# Substitutions in a nanobody against a Rha family regulator

The target was a Rha family transcriptional regulator from Comamonadaceae, possibly a single domain of it.

Target sequence: MRFTDWLDAEPGRNKAVAEHFGLTPSAITHWRRAVPRSRMHELHALTQGAVDFAGMLPRSRGPAAPADPDPGVD

Starting nanobody (VHH), numbered sequentially rather than by an antibody scheme: QLQLVESGGGLVQAGGSLRLSCTASGFTRVMGWFRQGPGKEREFVASISWKYDLTYYADSVKGRFTISRDNAKNTLYLQMNSLKSEDTAVYYCATRTRRRGYGSTEEGYDYWGKGTRVTVSS

Here is the predicted structure of the unmutated complex.
Amino acid sequence: MRFTDWLDAEPGRNKAVAEHFGLTPSAITHWRRAVPRSRMHELHALTQGAVDFAGMLPRSRGPAAPADPDPGVD
Amino acid sequence: QLQLVESGGGLVQAGGSLRLSCTASGFTRVMGWFRQGPGKEREFVASISWKYDLTYYADSVKGRFTISRDNAKNTLYLQMNSLKSEDTAVYYCATRTRRRGYGSTEEGYDYWGKGTRVTVSS
Repeated sequence: MRFTDWLDAEPGRNKAVAEHFGLTPSAITHWRRAVPRSRMHELHALTQGAVDFAGMLPRSRGPAAPADPDPGVD
Repeated sequence: QLQLVESGGGLVQAGGSLRLSCTASGFTRVMGWFRQGPGKEREFVASISWKYDLTYYADSVKGRFTISRDNAKNTLYLQMNSLKSEDTAVYYCATRTRRRGYGSTEEGYDYWGKGTRVTVSS
């Protein structure tokens, strides 16, 4: 699942993750858009695998994927 | 001042089990276990949020060790199963009472127990 959805699934998760990393809840709120690469493995383990690495990336861009691999028409 | 009192260390055969306890005398945000084996640097074992339902384990103990807490007794536990000789160490209970500044590293833990020795014989 996506990190933002995991955070919203139960109250207090933003604060719990912030506490774990020694960061502010505001910093974890920024992670809803994209999780820092240096934190992805720890976060995956912290959520017991519920948030996969794809769920930590920005929705509108993949780091290696072309914008449209199937060009379609026009 | 916060005090941490550890118990439960001892001598155990490889493949055996042992349960460590640590009672805290005051407020804590996150509690954790660290260990230092002979001739090694102290390393993280596991941590648990004192209010929220989050646990975190070092890869070397995942699946074998279980961290838990009893908030009514203000007590932290570490259940150690399938013990190996490389688990031989002094195990330290530690707590984080500060809100931020250190992430998940040992520098973020501001109070430490005296440690309890675990010896795993093969």

All structures here were computed rather than measured, so read every effect on binding as a prediction.

## 1. V30R

V30R gave a far worse predicted binder. In the starting nanobody, which served as the parent, V30 rested against target E19. With arginine there, the complex could not be modeled reliably. An opposite charge might seem a natural partner for glutamate, but the long side chain may not have fitted where valine did.

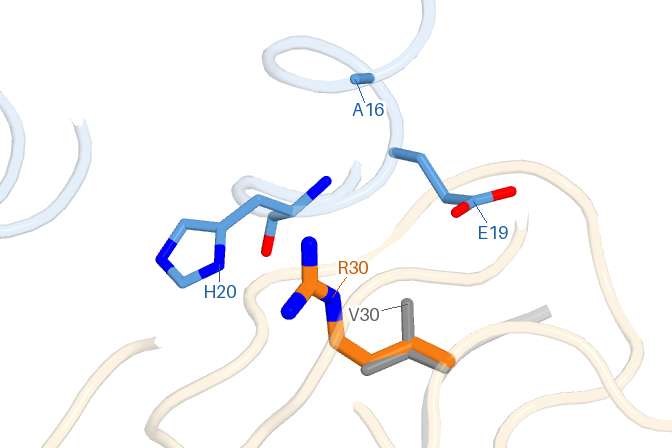
V30R laid onto the parent's pose, with the old side chain in gray, the new one in orange and target A16, E19 and H20 in blue. In every panel, a dashed line is a polar contact in that particular model; some don't hold up in repeat predictions, and the text doesn't count them.

## 2. Y52F+G101A

Under Y52F+G101A, the interface was predicted to become weaker. Binder Y52 had lain against target G12, K15, A16 and E19, while binder G101 only grazed target G22. The variant had no dependable placement, and the cost could have come from losing the tyrosine hydroxyl, restricting the flexible glycine, or both.

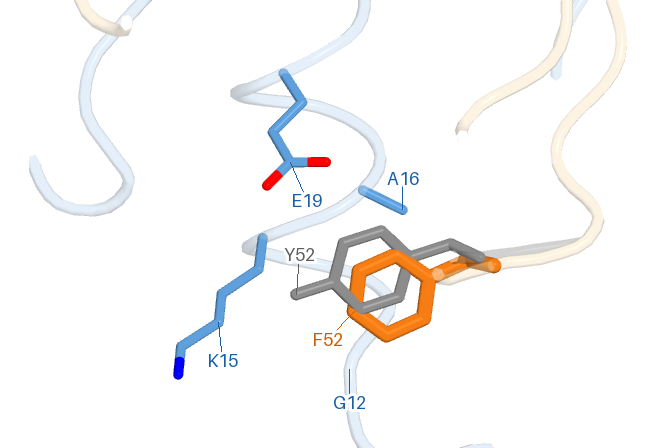
Y52F beside target G12, K15, A16 and E19.

## 3. Y52D+G103P

Variant Y52D+G103P showed a large loss of predicted affinity, and its binding geometry was uncertain. The parent's G103 formed a backbone-to-backbone hydrogen bond with target F21, an arrangement that rigid proline, with no amide hydrogen, could disrupt. Aspartate at binder position 52 also replaced a broad ring with a negative charge near target E19. Either change could have been responsible.

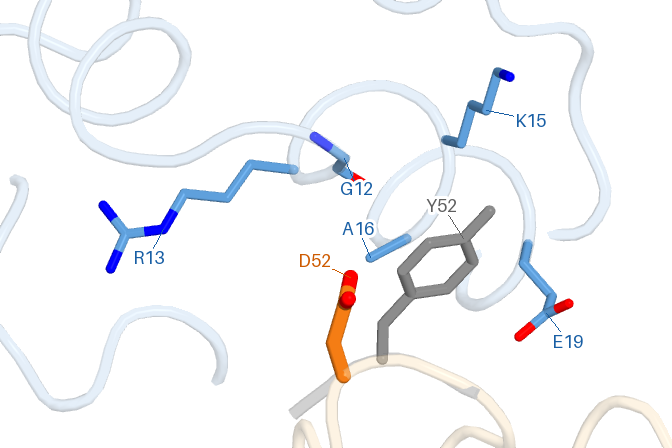
Y52D laid onto the parent's pose near target G12, R13, K15, A16 and E19.

## 4. G103L

G103L made a much poorer binder in the prediction, with no convincing fit to the target. This time the glycine was changed alone. Its hydrogen bond to target F21 had brought the two main chains close together, probably leaving too little room for leucine.

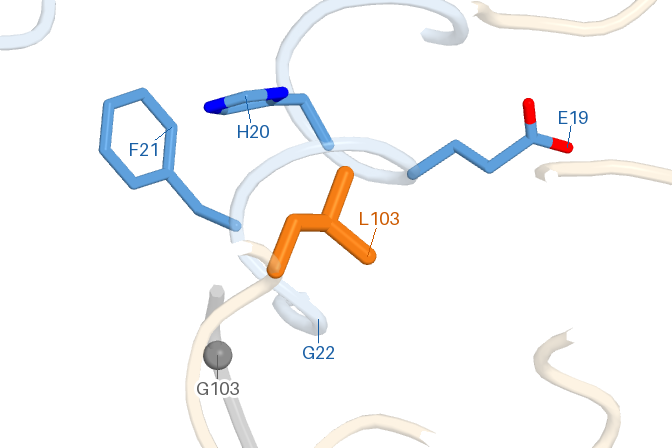
G103L laid onto the parent's pose beside target E19, H20, F21 and G22.

## 5. R29K+G103I

With R29K+G103I, the modeled interface became far weaker, and no trustworthy arrangement emerged. Binder R29 had leaned on target E19, and lysine preserved its positive charge. Branched isoleucine next to the backbone of target F21 was the likelier problem, given the leucine result, although this pair did not separate the effects.

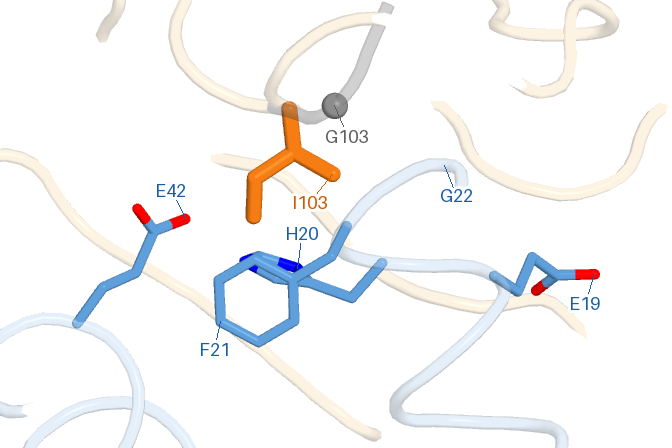
G103I laid onto the parent's pose near target E19, H20, F21, G22 and E42.

## 6. Y56E

Variant Y56E brought a steep drop in predicted affinity and could not be positioned with confidence. Binder Y56 had covered a helical surface formed by target H20, E42, A45 and L46. Glutamate removed the aromatic ring and would have put like charges together near target E42, both plausible penalties. The starting nanobody remained the parent.

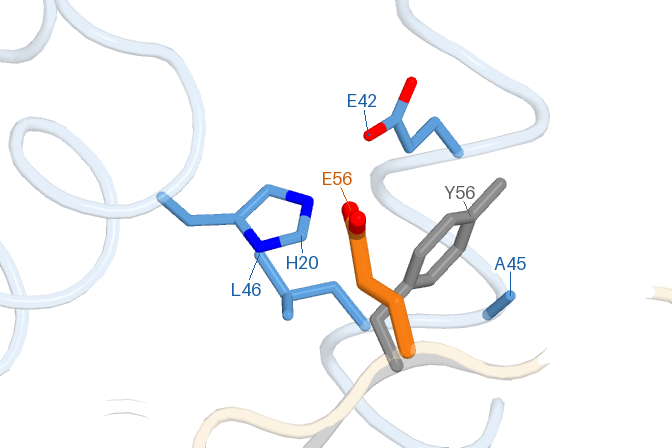
Y56E laid onto the parent's pose against target H20, E42, A45 and L46.

## 7. Y102S+G103A

Y102S+G103A gave a better predicted binder and became the new parent. Binder Y102 had only brushed target F21, whereas S102 hydrogen-bonded to target E42. At binder position 103, the backbone hydrogen bond moved from target F21 to H20, and the alanine also nestled against that histidine.

Elsewhere, binder R99 gained contact with target G22, while target E19 lost its contact with binder Y52 and its backbone hydrogen bond with binder R96. The loop appeared to have resettled, with a short hydroxyl side chain suiting the carboxylate and a methyl group suiting the tight space.

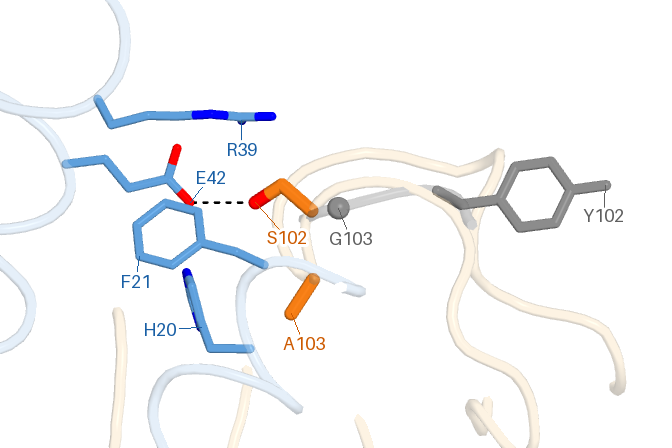
Y102S+G103A, with the old binder laid onto the new pose, near target H20, F21, R39 and E42.

## 8. A103G

Under A103G, the interface was computed to become weaker, so alanine stayed. Glycine kept the backbone hydrogen bond with target H20 but lost the packing against it, and a restored bond from binder R96 to the backbone of target E19 did not compensate. This reversal isolated the value of alanine's methyl group, which may have filled a small gap or steadied the loop.

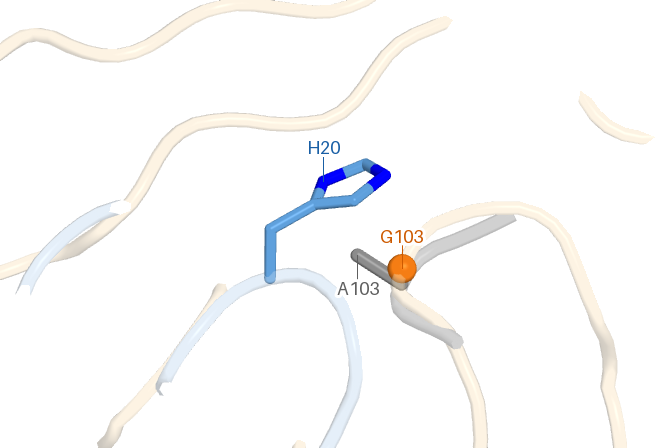
A103G beside target H20.

## 9. D53G+S102Y

Variant D53G+S102Y lost predicted affinity and was set aside. Binder position 53 had no consistent target contact before or after. Binder Y102 gave up serine's hydrogen bond to target E42, but lay against target F21, R39 and E42 and hydrogen-bonded to R39. Binder S49 and R96 also gained hydrogen bonds to target E19. These richer contacts did not explain the loss, and the added flexibility of glycine may have contributed.

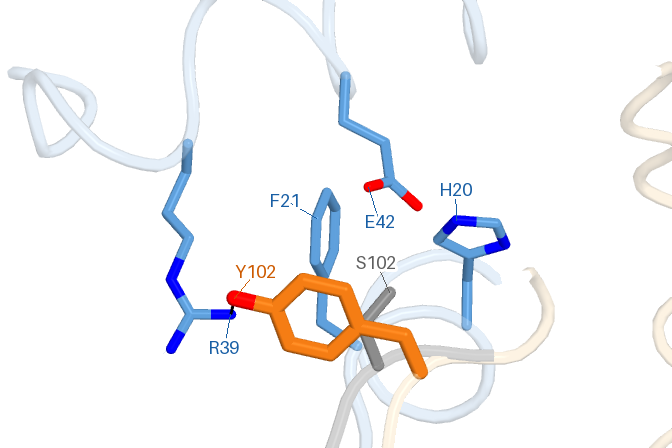
S102Y among target H20, F21, R39 and E42.

## 10. S49V

S49V yielded a better binder in the prediction and was carried forward. The parent's S49 hardly reached target E19, whereas valine sat against both E19 and H20. Its compact, nonpolar branches probably filled space that serine had left open. Binder R96 also regained its hydrogen bond to the backbone of target E19, while binder L54 lost contact with target W6.

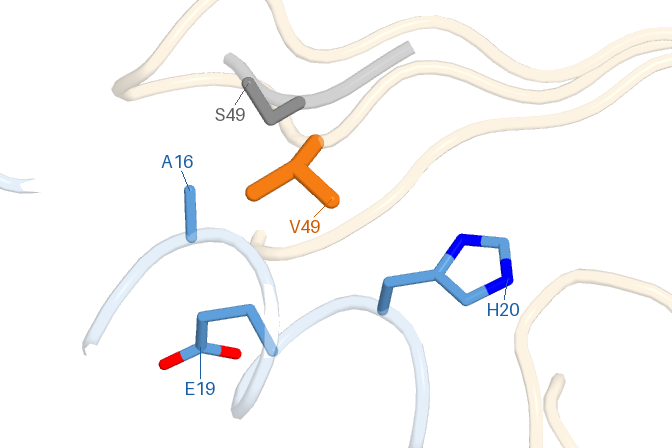
S49V beside target A16, E19 and H20.

## 11. A103Y

With A103Y, the predicted interface became much weaker, and the nanobody found no reliable position. Alanine had combined close packing and a backbone hydrogen bond at target H20. A tyrosine ring probably could not fit while the main chains stayed that close, echoing the result with leucine.

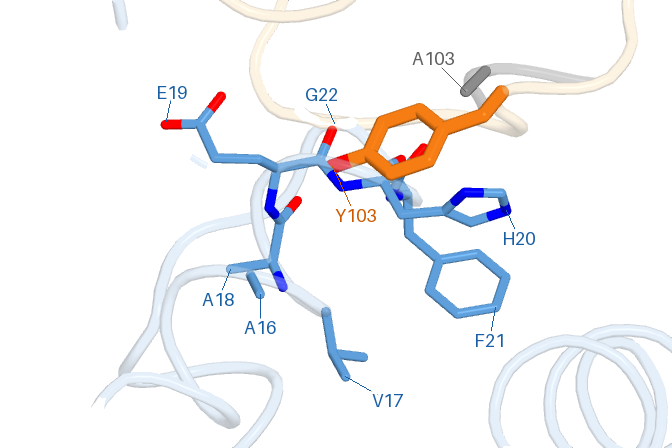
A103Y laid onto the parent's pose along target A16 through G22.

## 12. V49I+Y52D

Variant V49I+Y52D suffered a large predicted affinity loss, leaving its contacts uncertain. Isoleucine added bulk where binder V49 already met target E19 and H20. Aspartate removed the ring that had covered target G12, K15 and A16. Both designs containing Y52D had fared badly, but neither tested it alone.

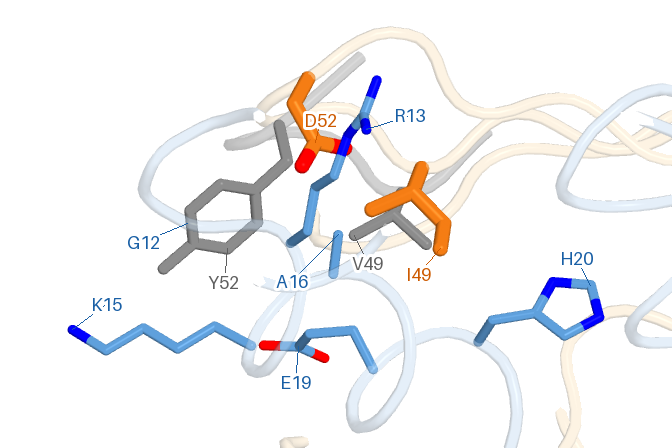
V49I+Y52D near target G12, R13, K15, A16, E19 and H20.

## 13. V49L+S102F

V49L+S102F produced a far worse predicted binder, without a credible bound arrangement. Leucine reaches farther than valine and might have crowded target E19 and H20. Phenylalanine had no hydroxyl to continue the hydrogen bond from binder S102 to target E42. The share of each substitution remained unknown, and neither was kept.

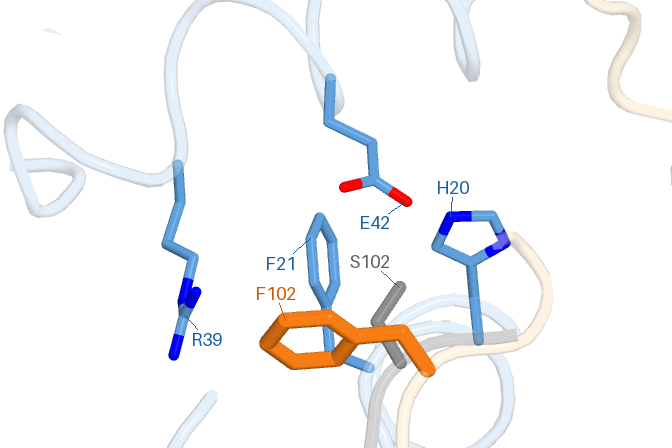
S102F near target H20, F21, R39 and E42.

## 14. G101N

Under G101N, the modeled interface became neither clearly stronger nor weaker. Asparagine, like glycine, only skimmed target H20, F21 and G22. The position apparently had room for a modest polar side chain but offered it no firm partner. The parent kept G101.

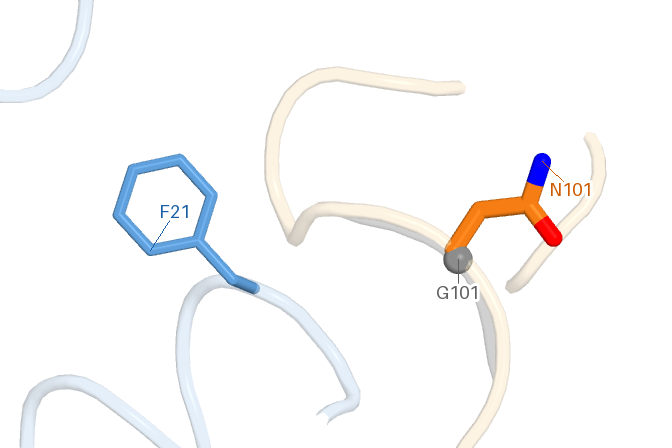
G101N beside target F21.

## 15. Y52M+S102F

Variant Y52M+S102F showed a sharp fall in predicted affinity. Binder M52 still touched target G12 and A16 but lost tyrosine's contact with K15. Binder F102 rested on target F21 and R39, giving up the hydrogen bond to target E42. A flexible chain may have replaced the flat ring poorly, or the missing polar bond may have mattered more.

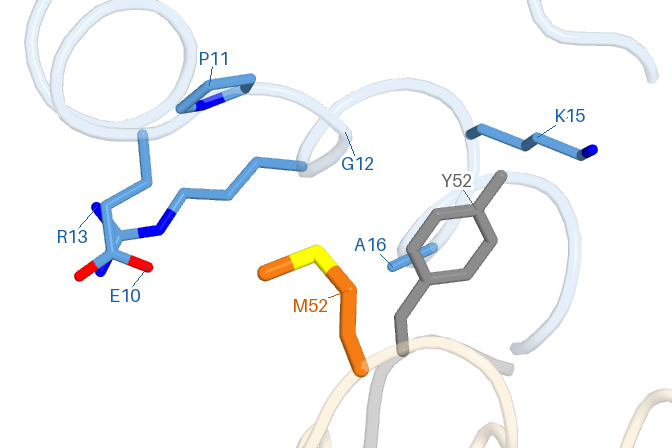
Y52M near target E10, P11, G12, R13, K15 and A16.

## 16. L54Y+S102D

L54Y+S102D gave a much worse predicted binder. Binder L54 had touched target A16, V17 and L46. Tyrosine kept A16, reached target W6 and hydrogen-bonded to target R13, but left V17 and L46. Binder D102 formed a salt bridge with target R39, yet put a negative charge close to target E42, serine's former partner.

Binder R96 gained a salt bridge with target E19, while binder V30 and Y52 lost contact with target E19 and G12, respectively. Repulsion and lost nonpolar packing may have outweighed the new salt bridges.

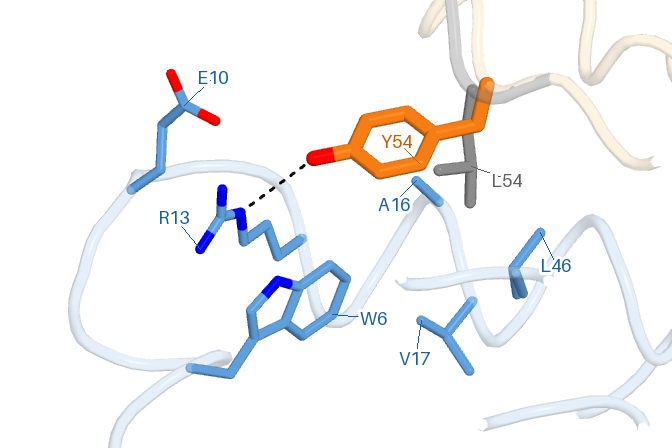
L54Y among target W6, E10, R13, A16, V17 and L46.

## 17. L54F

Under L54F, the interface was predicted to weaken, so leucine was retained. Phenylalanine kept the contacts with target A16, V17 and L46 and added W6. However, binder Y52 lost target G12, and binder R96 lost its hydrogen bond to the backbone of target E19. The larger side chain may have fitted locally at the price of shifting other parts of the interface.

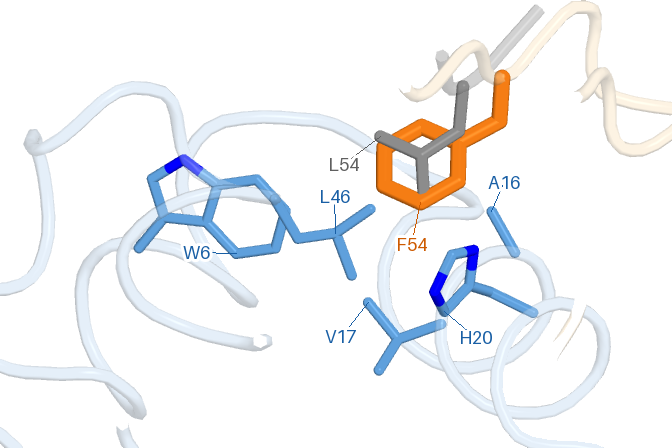
L54F against target W6, A16, V17, H20 and L46.

## 18. R100N

Variant R100N was roughly level with the parent in predicted affinity and was not adopted. Binder R100 had made only glancing contact with target F21 and G22, and asparagine just grazed G22. Neither arginine's length nor its charge seemed important here.

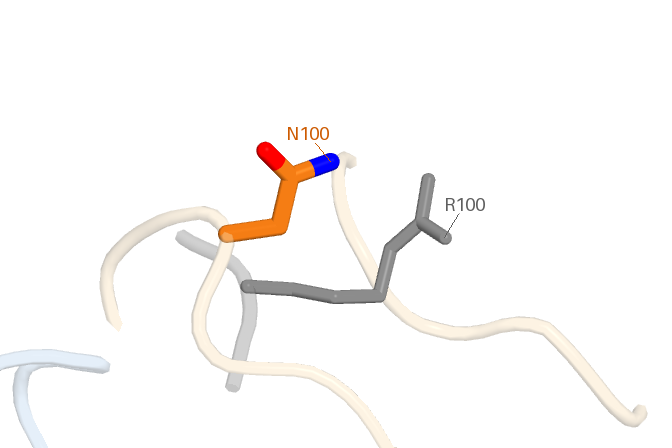
R100N, with no target residue close enough to be drawn.

## What the predictions favored

The best design carried S49V+Y102S+G103A and came from design 10. It was predicted to bind far better than the starting nanobody, with moderate confidence in the modeled interface.

Final sequence: QLQLVESGGGLVQAGGSLRLSCTASGFTRVMGWFRQGPGKEREFVASIVWKYDLTYYADSVKGRFTISRDNAKNTLYLQMNSLKSEDTAVYYCATRTRRRGSASTEEGYDYWGKGTRVTVSS

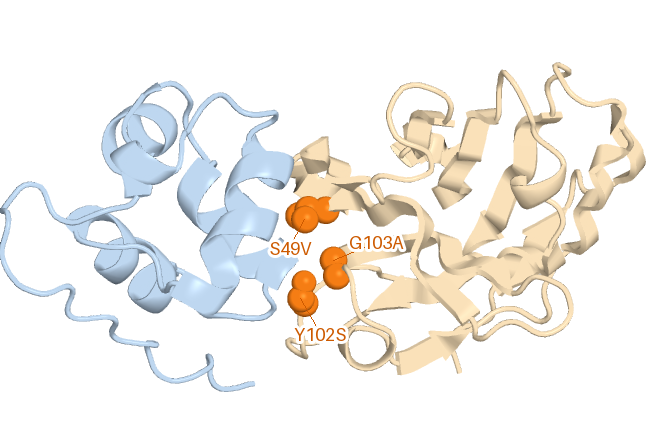
The whole final complex, with the target in pale blue, the binder in pale orange and the side chains changed by S49V+Y102S+G103A as orange spheres.

The modeled interface centered on target E19 and H20. Binder R29 formed a salt bridge with E19, binder R96 hydrogen-bonded to its backbone, and binder V30 and V49 rested against it, with V49 also reaching H20. Binder Y52 covered target G12, K15 and A16, binder L54 met target A16, V17 and L46, and binder Y56 spanned target H20, E42, A45 and L46. Across this surface, the predictions favored compact valines at binder positions 30 and 49, leucine rather than a ring at 54, and tyrosines at 52 and 56.

In the binder's long loop, they favored small residues where the chains came closest: alanine at 103 against target H20, and serine at 102, which joined binder S104 in hydrogen-bonding to target E42. Binder R99 lay along target G22 and L23 and bonded to the L23 backbone, while binder positions 100 and 101 each accepted asparagine without benefit.

The predictions argued most directly against bulk at binder position 103, arginine at 30 and glutamate at 56. Replacing binder Y52, going larger than valine at 49, or placing an aromatic or acidic residue at 102 also looked unfavorable, although those changes were tried only in pairs. Overall, the predictions for this target favored closely fitting side chains over larger ones that added contacts at the expense of existing ones.